Researcher: The target is a META domain-containing protein from Flavobacteriaceae. The site mixes exposed backbone with greasy and charged side chains, so a binder has to replace the hydrogen bonds that water supplies while fitting an uneven surface.

The target sequence is: MKNLKLLFTFLILTSTLISCKCFKGKSSETMINLENTSWQLIKTKDRNYVVNEEKPDGISISFADANFSSSDGCNALGGEYKTEGNTIEFGPTRATMRYCDEEYMRKFGYYVPFHSVEKFEIKNNKLYLYESDGKTLLAEYSKK

The starting design, an 89-residue minibinder, is: GELTREEKYGRQFAAFFLENRHSFARFVRKNPELAARLSPEEMFREFLEANYEFWPAPDEPPLSEEELRRIYALAFRRARREVERALRQ

Predicted structure:
């Protein structure tokens, strides 16, 4: 209950109005492979992406201004992210509050457990999101 | 009958929690002091608040703090068994 104020903060406004000084800090050798990129979902750990003919553009994740933007098939998702080497941390996920029933979500919903992701890898125009062990795949995307 | 707006979101938040139950288990392991002092409902709420911020869709009326508290309570009742299971581990 004490944290309800954080749910209604205008983090998006704050992020856009404050300098682009990100969670990354000021590394001279930071490799920012994700910033200003967009990726199309291929699969989560639970299932492969299945084309939804009503939404042929699919599900993507984009990285810009130290924020990510994505979707679970029903609601828009976003939040802050930061990287250090091959590690990535997703901050609190901002989500819209639209209702989609359970049958729709079973067919067209996709879960990426962003707060379990700790490592990433980019190779062959694909983005891999992993747990802390750097081996357990949580999501795989292709470059858009 | 037809579900109220709060019942719809309560079911959706519970479903969202269940899809994230492994992340909740990790959250419990990473926050043992919190897990030791919070009730199951408090820990459930702490997890959602620490990891998610919910915003009305552009075409949806906003939710008040009181409405959101009721939605979380409904969601917890539906997810209670899974929350308690994760806390026992």
């Amino acid at each position: 209950m004490k944290n309800l104020k954080l749910l209604f903060t205008f983090l998006i406004l704050t992020s856009t109005l404050i300098s682009c000084k990100c969670f990354k800090g000021k590394s001279s050798e930071t490799m920012i492979n994700l910033e200003n990129t967009s990726w199309q979902l291929i699969k989560t750990k639970d299932r492969n992406y299945v084309v939804n003919e009503e939404k042929p553009d699919g599900i993507s994740i984009s990285f810009a201004d130290a924020n990510f933007s994505s979707s679970d098939g029903c609601n828009a998702l976003g939040g802050e992210y930061k990287t250090e080497g091959n590690t990535i941390e997703f901050g609190p996920t901002r989500a819209t509050m639209r209702y989609c029933d359970e049958e729709y979500m079973r067919k067209f919903g996709y879960y990426v457990p962003f707060h379990s992701v700790e490592k990433f890898e980019i190779k062959n125009n694909k983005l891999y999101l992993y747990e802390s062990d750097g081996k357990t795949l949580l999501a795989e995307y292709s470059k858009k | 009958g037809e579900l109220t707006r709060e019942e719809k979101y309560g079911r959706q938040f519970a479903a969202f929690f269940l899809e994230n139950r492994h992340s909740f288990a990790r959250f419990v392991r990473k926050n043992p002091e919190l897990a030791a002092r919070l009730s199951p409902e408090e820990m459930f709420r702490e997890f959602l608040e620490a990891n998610y911020e919910f915003w009305p869709a552009p075409d949806e009326p906003p939710l008040s703090e009181e409405e959101l508290r009721r939605i979380y309570a409904l969601a917890f009742r539906r997810a209670r068994r899974e929350v308690e299971r994760a806390l026992r581990q």

How do the two meet?

Modeller: Nothing here is measured; the structures and the outcomes are all computed. A short binder strand, Tyr52 to Phe55, pairs with the target's backbone at Thr93, Ala95 and Met97. The binder's first helix stretches from the target's Tyr99 past Tyr111 to Ser116. Each candidate is compared with the reference, the best design so far.

Researcher: What does E60T do, in the loop after the binder's strand?

Modeller: It is predicted to bind about as tightly. Glu60 only grazes the target's Met97 and Arg98, and Thr60 grazes Met97 alone, so little seems at stake. The starting design remains the reference.

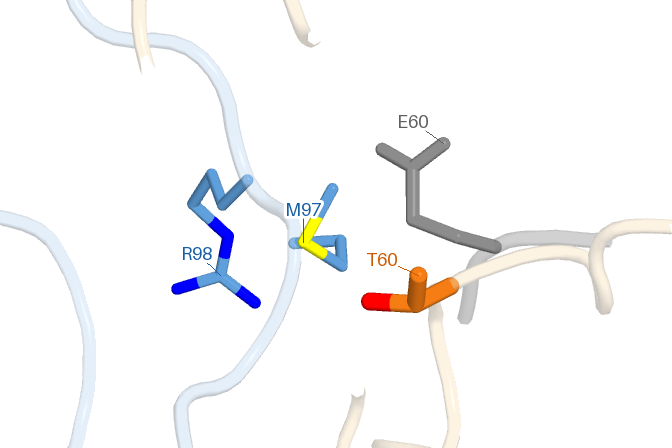
E60T beside the target's Met97 and Arg98, with the old side chain gray, the new one orange and target residues blue. Each close-up shows one of several predicted models, with close polar atoms joined by dashes; the text counts only contacts that most of the models share.

Researcher: And W55F, in the strand itself?

Modeller: This candidate is predicted to bind more tightly and becomes the reference. Both residues make backbone hydrogen bonds with the target's Ala95 and Met97 and lie against Arg94, but Phe55 also touches Ala95 and Thr96. The binder's Tyr9 now reaches the target's Arg98, and its Leu68 reaches Met97. Shedding the bulky indole may let this region settle.

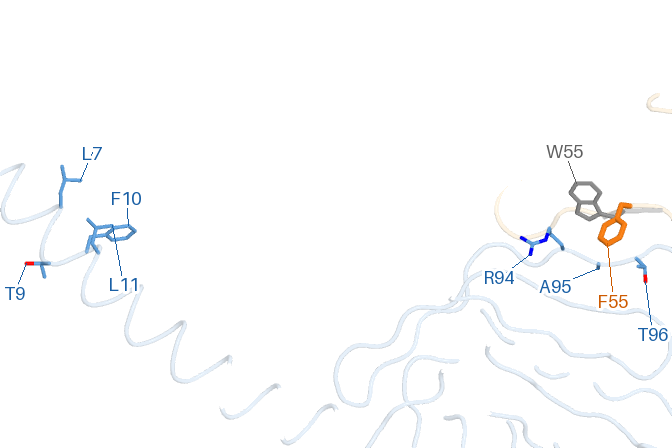
W55F with the target's Arg94, Ala95 and Thr96.

Researcher: What about R26H, in the first helix?

Modeller: Predicted binding is essentially unchanged, so Arg26 stays. Arginine rests against the target's Ser116 and forms a salt bridge with Glu118, while histidine offers Glu118 a hydrogen bond. That bond, or a new salt bridge from the binder's Arg78 to the target's Glu102, may compensate.

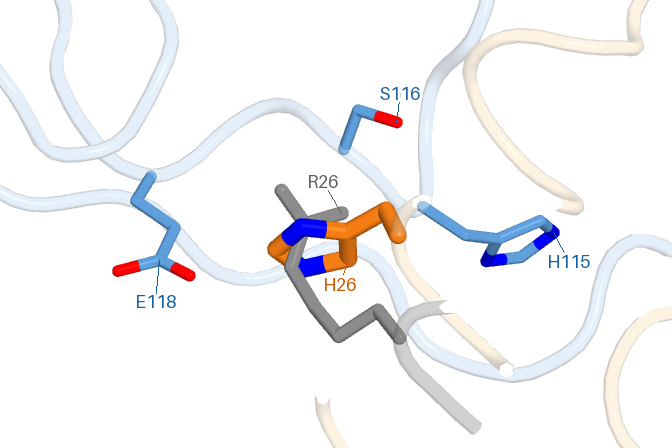
R26H with the target's His115, Ser116 and Glu118.

Researcher: How does E19M fare, earlier in that helix?

Modeller: The prediction is weaker binding, and it is dropped. Glu19 lies against the target's Tyr111, close to the like charge of Asp46. Methionine keeps the first contact and removes the repulsion, so the local chemistry does not explain the result. Farther away, some hydrophobic contacts appear, but the binder's Tyr9 loses its hydrogen bond to the target's Met97 backbone and its contacts with Arg98 and Tyr99.

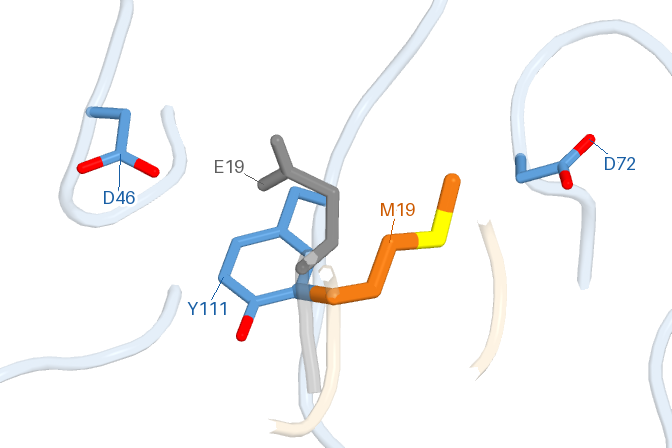
E19M with the target's Asp46, Asp72 and Tyr111.

Researcher: What happens with S23F, one turn along?

Modeller: It is predicted to bind much more weakly. Ser23 nestles against the target's His115 and hydrogen-bonds to Ser116, including its backbone. Phenylalanine touches Pro113 and Ser116 but cannot replace those bonds. The binder's Arg26 also loses its salt bridge, and its Asn51 and Tyr52 lose interactions with His115, suggesting that the ring pushes the surfaces apart. Serine stays.

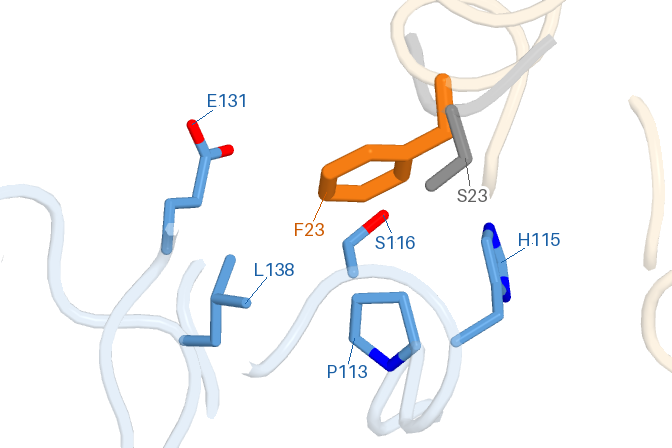
S23F with the target's Pro113, His115 and Ser116, the old binder laid onto the new pose.

Researcher: And S23V at the same position?

Modeller: Valine is also predicted to bind more weakly, though by less, and is not kept. It preserves the contact with the target's His115 but loses the hydrogen bonds to Ser116. Since even a compact side chain carries a cost, the hydroxyl probably matters as well as size.

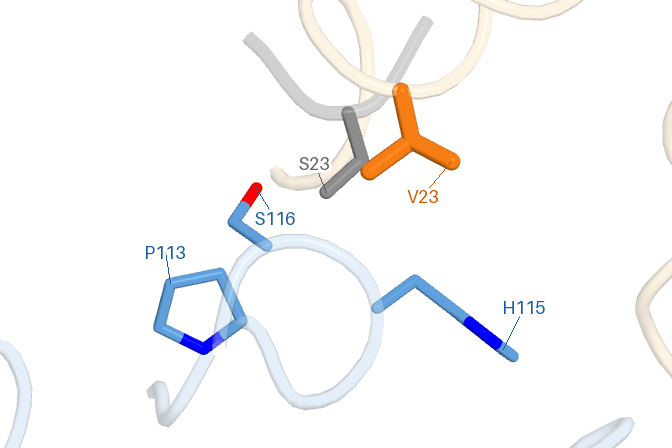
S23V with the target's Pro113, His115 and Ser116.

Researcher: What comes of E19K together with F55I?

Modeller: The pair is predicted to bind more weakly, so neither is carried forward. Lys19 turns the repulsion with the target's Asp46 into a salt bridge and still touches Tyr111. Ile55 keeps the backbone pairing but gives up the ring's contacts with Arg94, Ala95 and Thr96, and the binder's Ser23 loses its bond to the target's Ser116 backbone. The two effects cannot be separated, but a new salt bridge evidently guarantees nothing.

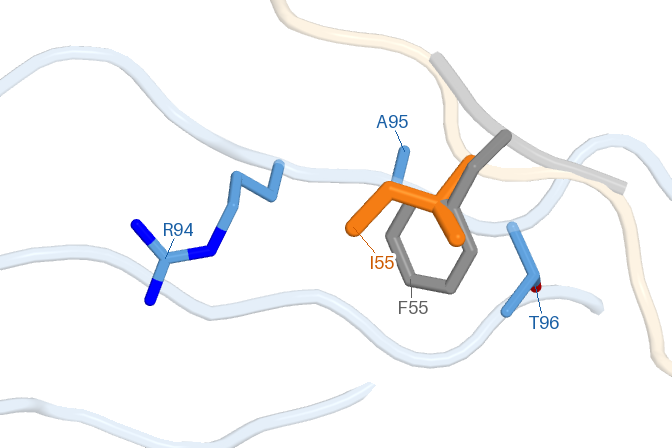
F55I with the target's Arg94, Ala95 and Thr96.

Researcher: What does E19G do?

Modeller: It is predicted to bind much more tightly, and this becomes the reference. Glycine only brushes the target's Asp46, Tyr111 and Pro113. The repulsion disappears, and the binder gains salt bridges from Arg21 to the target's Asp46 and from Arg11 to Glu102, although its Asn51 loses a hydrogen bond to His115. Methionine removed the charge too, so the likelier benefit is room: without a side chain here, the helix may sit better. That apparently outweighs glycine's usual cost to a helix.

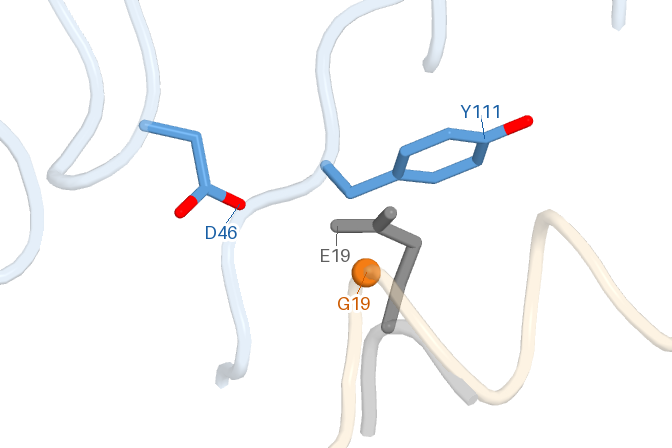
E19G with the target's Asp46 and Tyr111.

Researcher: What about R77E, in the binder's fourth helix?

Modeller: Much weaker binding is predicted, so Arg77 stays. Neither residue has a lasting contact with the target, leaving no direct explanation. The binder's Tyr9 loses its hold on the target's Met97 backbone and Tyr99, and its Arg11 shifts its packing from Glu102 toward Tyr99. Reversing the charge may disturb the binder's own fold or overall electrostatics.

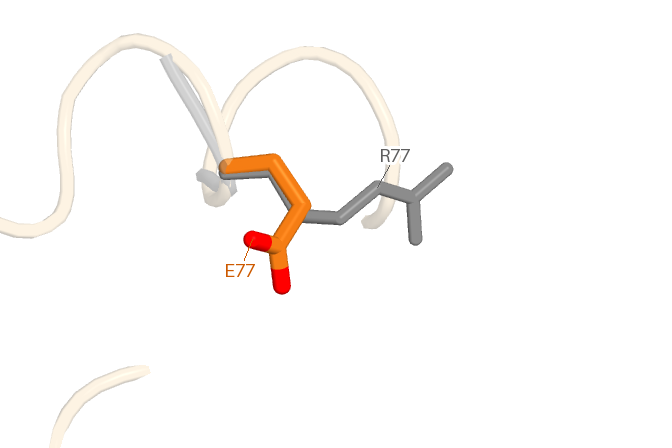
R77E, the old binder laid onto the new pose, with no target residue close enough to draw.

Researcher: How do S23W and F55W fare together?

Modeller: This candidate is predicted to bind far more weakly and is set aside. Trp23 leans on the target's His115 and Ser116 but lacks serine's hydrogen bonds to the backbone of Pro113, His115 and Ser116. Trp55 keeps the strand pairing and the Arg94 contact. The whole binder shifts, and its Gln12 loses a bond to the target's Arg98 backbone. Earlier candidates argue against both bulk at 23 and tryptophan at 55, so both may contribute.

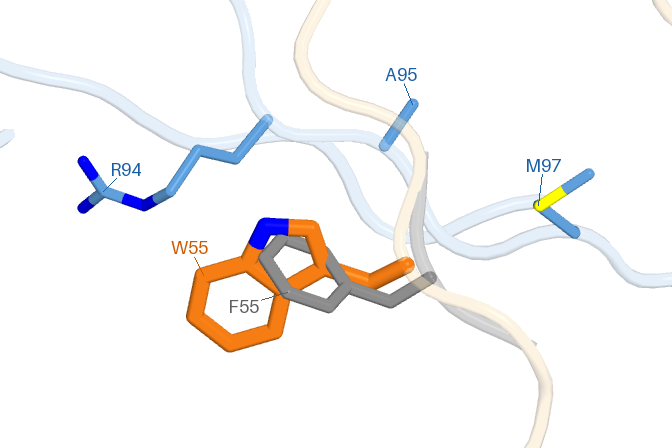
F55W with the target's Arg94, Ala95 and Met97.

Researcher: And F13L, in the first helix?

Modeller: Predicted binding hardly moves, and the reference stands. Phe13 touches the target's Met97, whereas Leu13 makes no consistent contact with the target. The binder's Arg11 also stops resting against Glu102. The ring seems dispensable, perhaps because other binder residues also cover Met97.

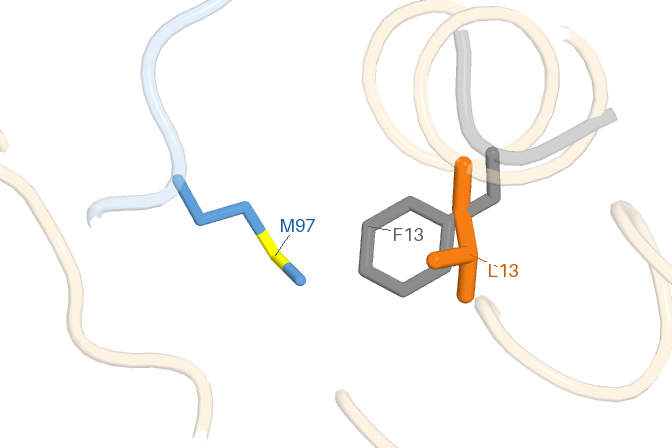
F13L with the target's Met97.

Researcher: What if F13L is combined with H22S?

Modeller: Together they are predicted to bind more tightly, and both enter the reference. His22 lies against the target's Lys45 and Pro113; Ser22 instead hydrogen-bonds to Ser116 through both its backbone and its side chain. The binder's Asn20 now touches Pro113, while Leu13 again leaves Met97. Because F13L alone makes no clear difference, H22S probably supplies the gain, placing a second small hydroxyl beside the target's Ser116.

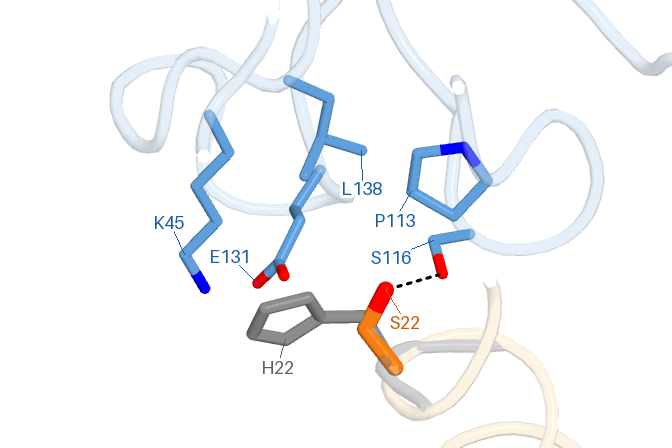
H22S with the target's Lys45, Pro113 and Ser116.

Researcher: What does R26E do?

Modeller: The candidate is predicted to bind more weakly, so arginine is retained. In this reference Arg26 hydrogen-bonds to the target's His115 backbone, lies along Ser116 and Glu118, and forms a salt bridge with Glu118. Glutamate finds a hydrogen bond to Ser116 but sets one negative charge beside another. The binder's Ser23 and Gln12 also lose bonds to the target's backbone. Since histidine was tolerated earlier, repulsion may matter more than the lost salt bridge.

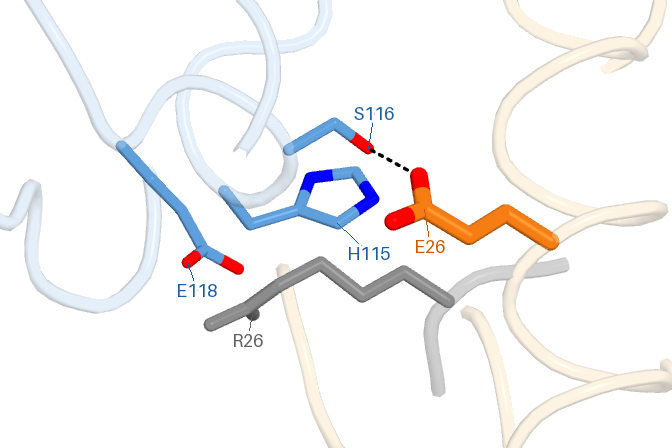
R26E with the target's His115, Ser116 and Glu118.

Researcher: How about F55S?

Modeller: It is predicted to bind about as well, and Phe55 stays. Serine loses the ring's contacts with the target's Arg94, Ala95 and Thr96 but keeps both backbone links, to Ala95 and Met97. This suggests that the pairing does most of the work, and that phenylalanine's advantage over tryptophan owes more to reduced bulk than to added contacts.

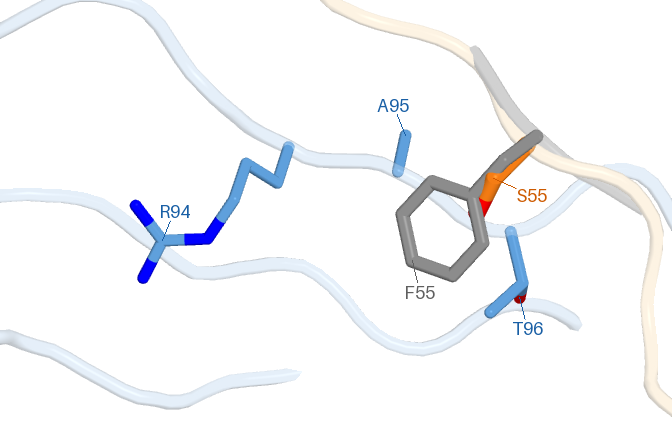
F55S with the target's Arg94, Ala95 and Thr96.

Researcher: And S23Q?

Modeller: Glutamine is predicted to bind much more weakly and is discarded. It touches the target's Pro113 and His115 and hydrogen-bonds to the backbone of Phe114 and His115, but all of serine's bonds to Ser116 go. The binder's Asn20, Tyr9 and Gln12 lose interactions too. Polarity alone is apparently insufficient: the position seems to need a short side chain that bonds at close range.

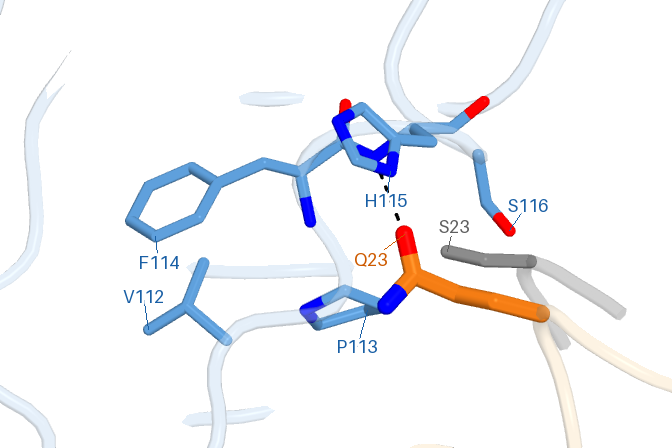
S23Q with the target's Pro113, Phe114, His115 and Ser116.

Researcher: What is the effect of F55Y with E60P?

Modeller: No clear change in binding is predicted, so the reference holds. Tyr55 keeps the backbone pairing and the contact with the target's Arg94, but no longer lies against Ala95 and Thr96. Pro60 gives up glutamate's contact with Arg98. Both positions have tolerated other mutations, which fits these being minor contacts.

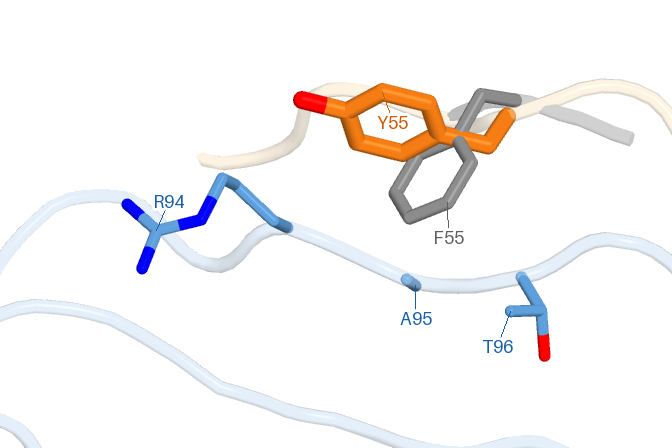
F55Y with the target's Arg94, Ala95 and Thr96.

Researcher: And A50I, in the third helix, with F55D?

Modeller: These are predicted to bind far more weakly, and neither is kept. Ile50, like alanine, only skims the target's Pro92. Asp55 loses the ring's contacts and, unlike serine, the backbone bond to Met97, keeping only the one to Ala95. The binder's Tyr9 and Ala57 lose contact with the target's Tyr99 and Arg98, respectively. Aspartate suits strands poorly and may fray the pairing, but neither mutation appears alone, so Ile50 could also be responsible.

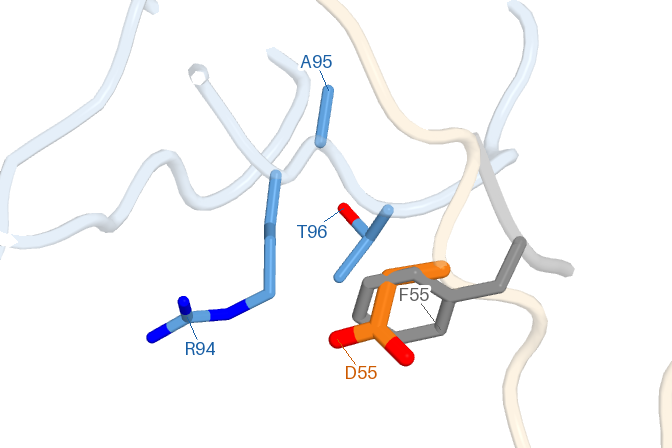
F55D with the target's Arg94, Ala95 and Thr96.

Researcher: Which design comes out best overall?

Modeller: The one carrying F13L, E19G, H22S and W55F. It is predicted to bind much more tightly than the starting design, with a confidently modelled interface.

Its sequence is: GELTREEKYGRQLAAFFLGNRSSFARFVRKNPELAARLSPEEMFREFLEANYEFFPAPDEPPLSEEELRRIYALAFRRARREVERALRQ

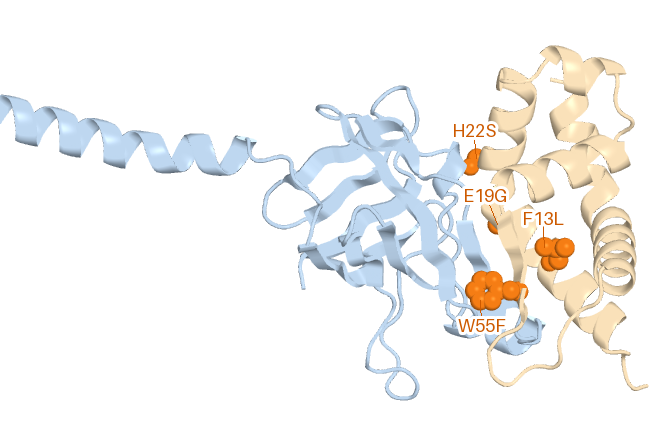
The final complex, with the target pale blue, the binder pale orange and the side chains that differ from the start as orange spheres.

Researcher: So what does this target want from a binder?

Modeller: The predictions favor an intact strand pairing, from the binder's Asn51, Glu53 and Phe55 to the target's Thr93, Ala95 and Met97. Phenylalanine suits position 55, though serine does about as well. Beside the strand, the binder's Tyr9 and Gln12 bond to the target's backbone and lie against Tyr99. Neither is mutated here, but their contacts often vanish in candidates predicted to bind more weakly.

Along the first helix, the predictions favor a close approach: glycine at 19, facing the target's Asp46 and Tyr111, and serines at 22 and 23, bonding to Ser116. Position 26 does well with a hydrogen-bond donor such as arginine toward the target's Glu118, and the binder's Arg21 pairs with Asp46. Positions 13 and 60 look forgiving.

They disfavor long side chains at 19, any of the larger replacements for Ser23, tryptophan and possibly aspartate at 55, and glutamate at 26 or 77, even though 77 lies away from the interface.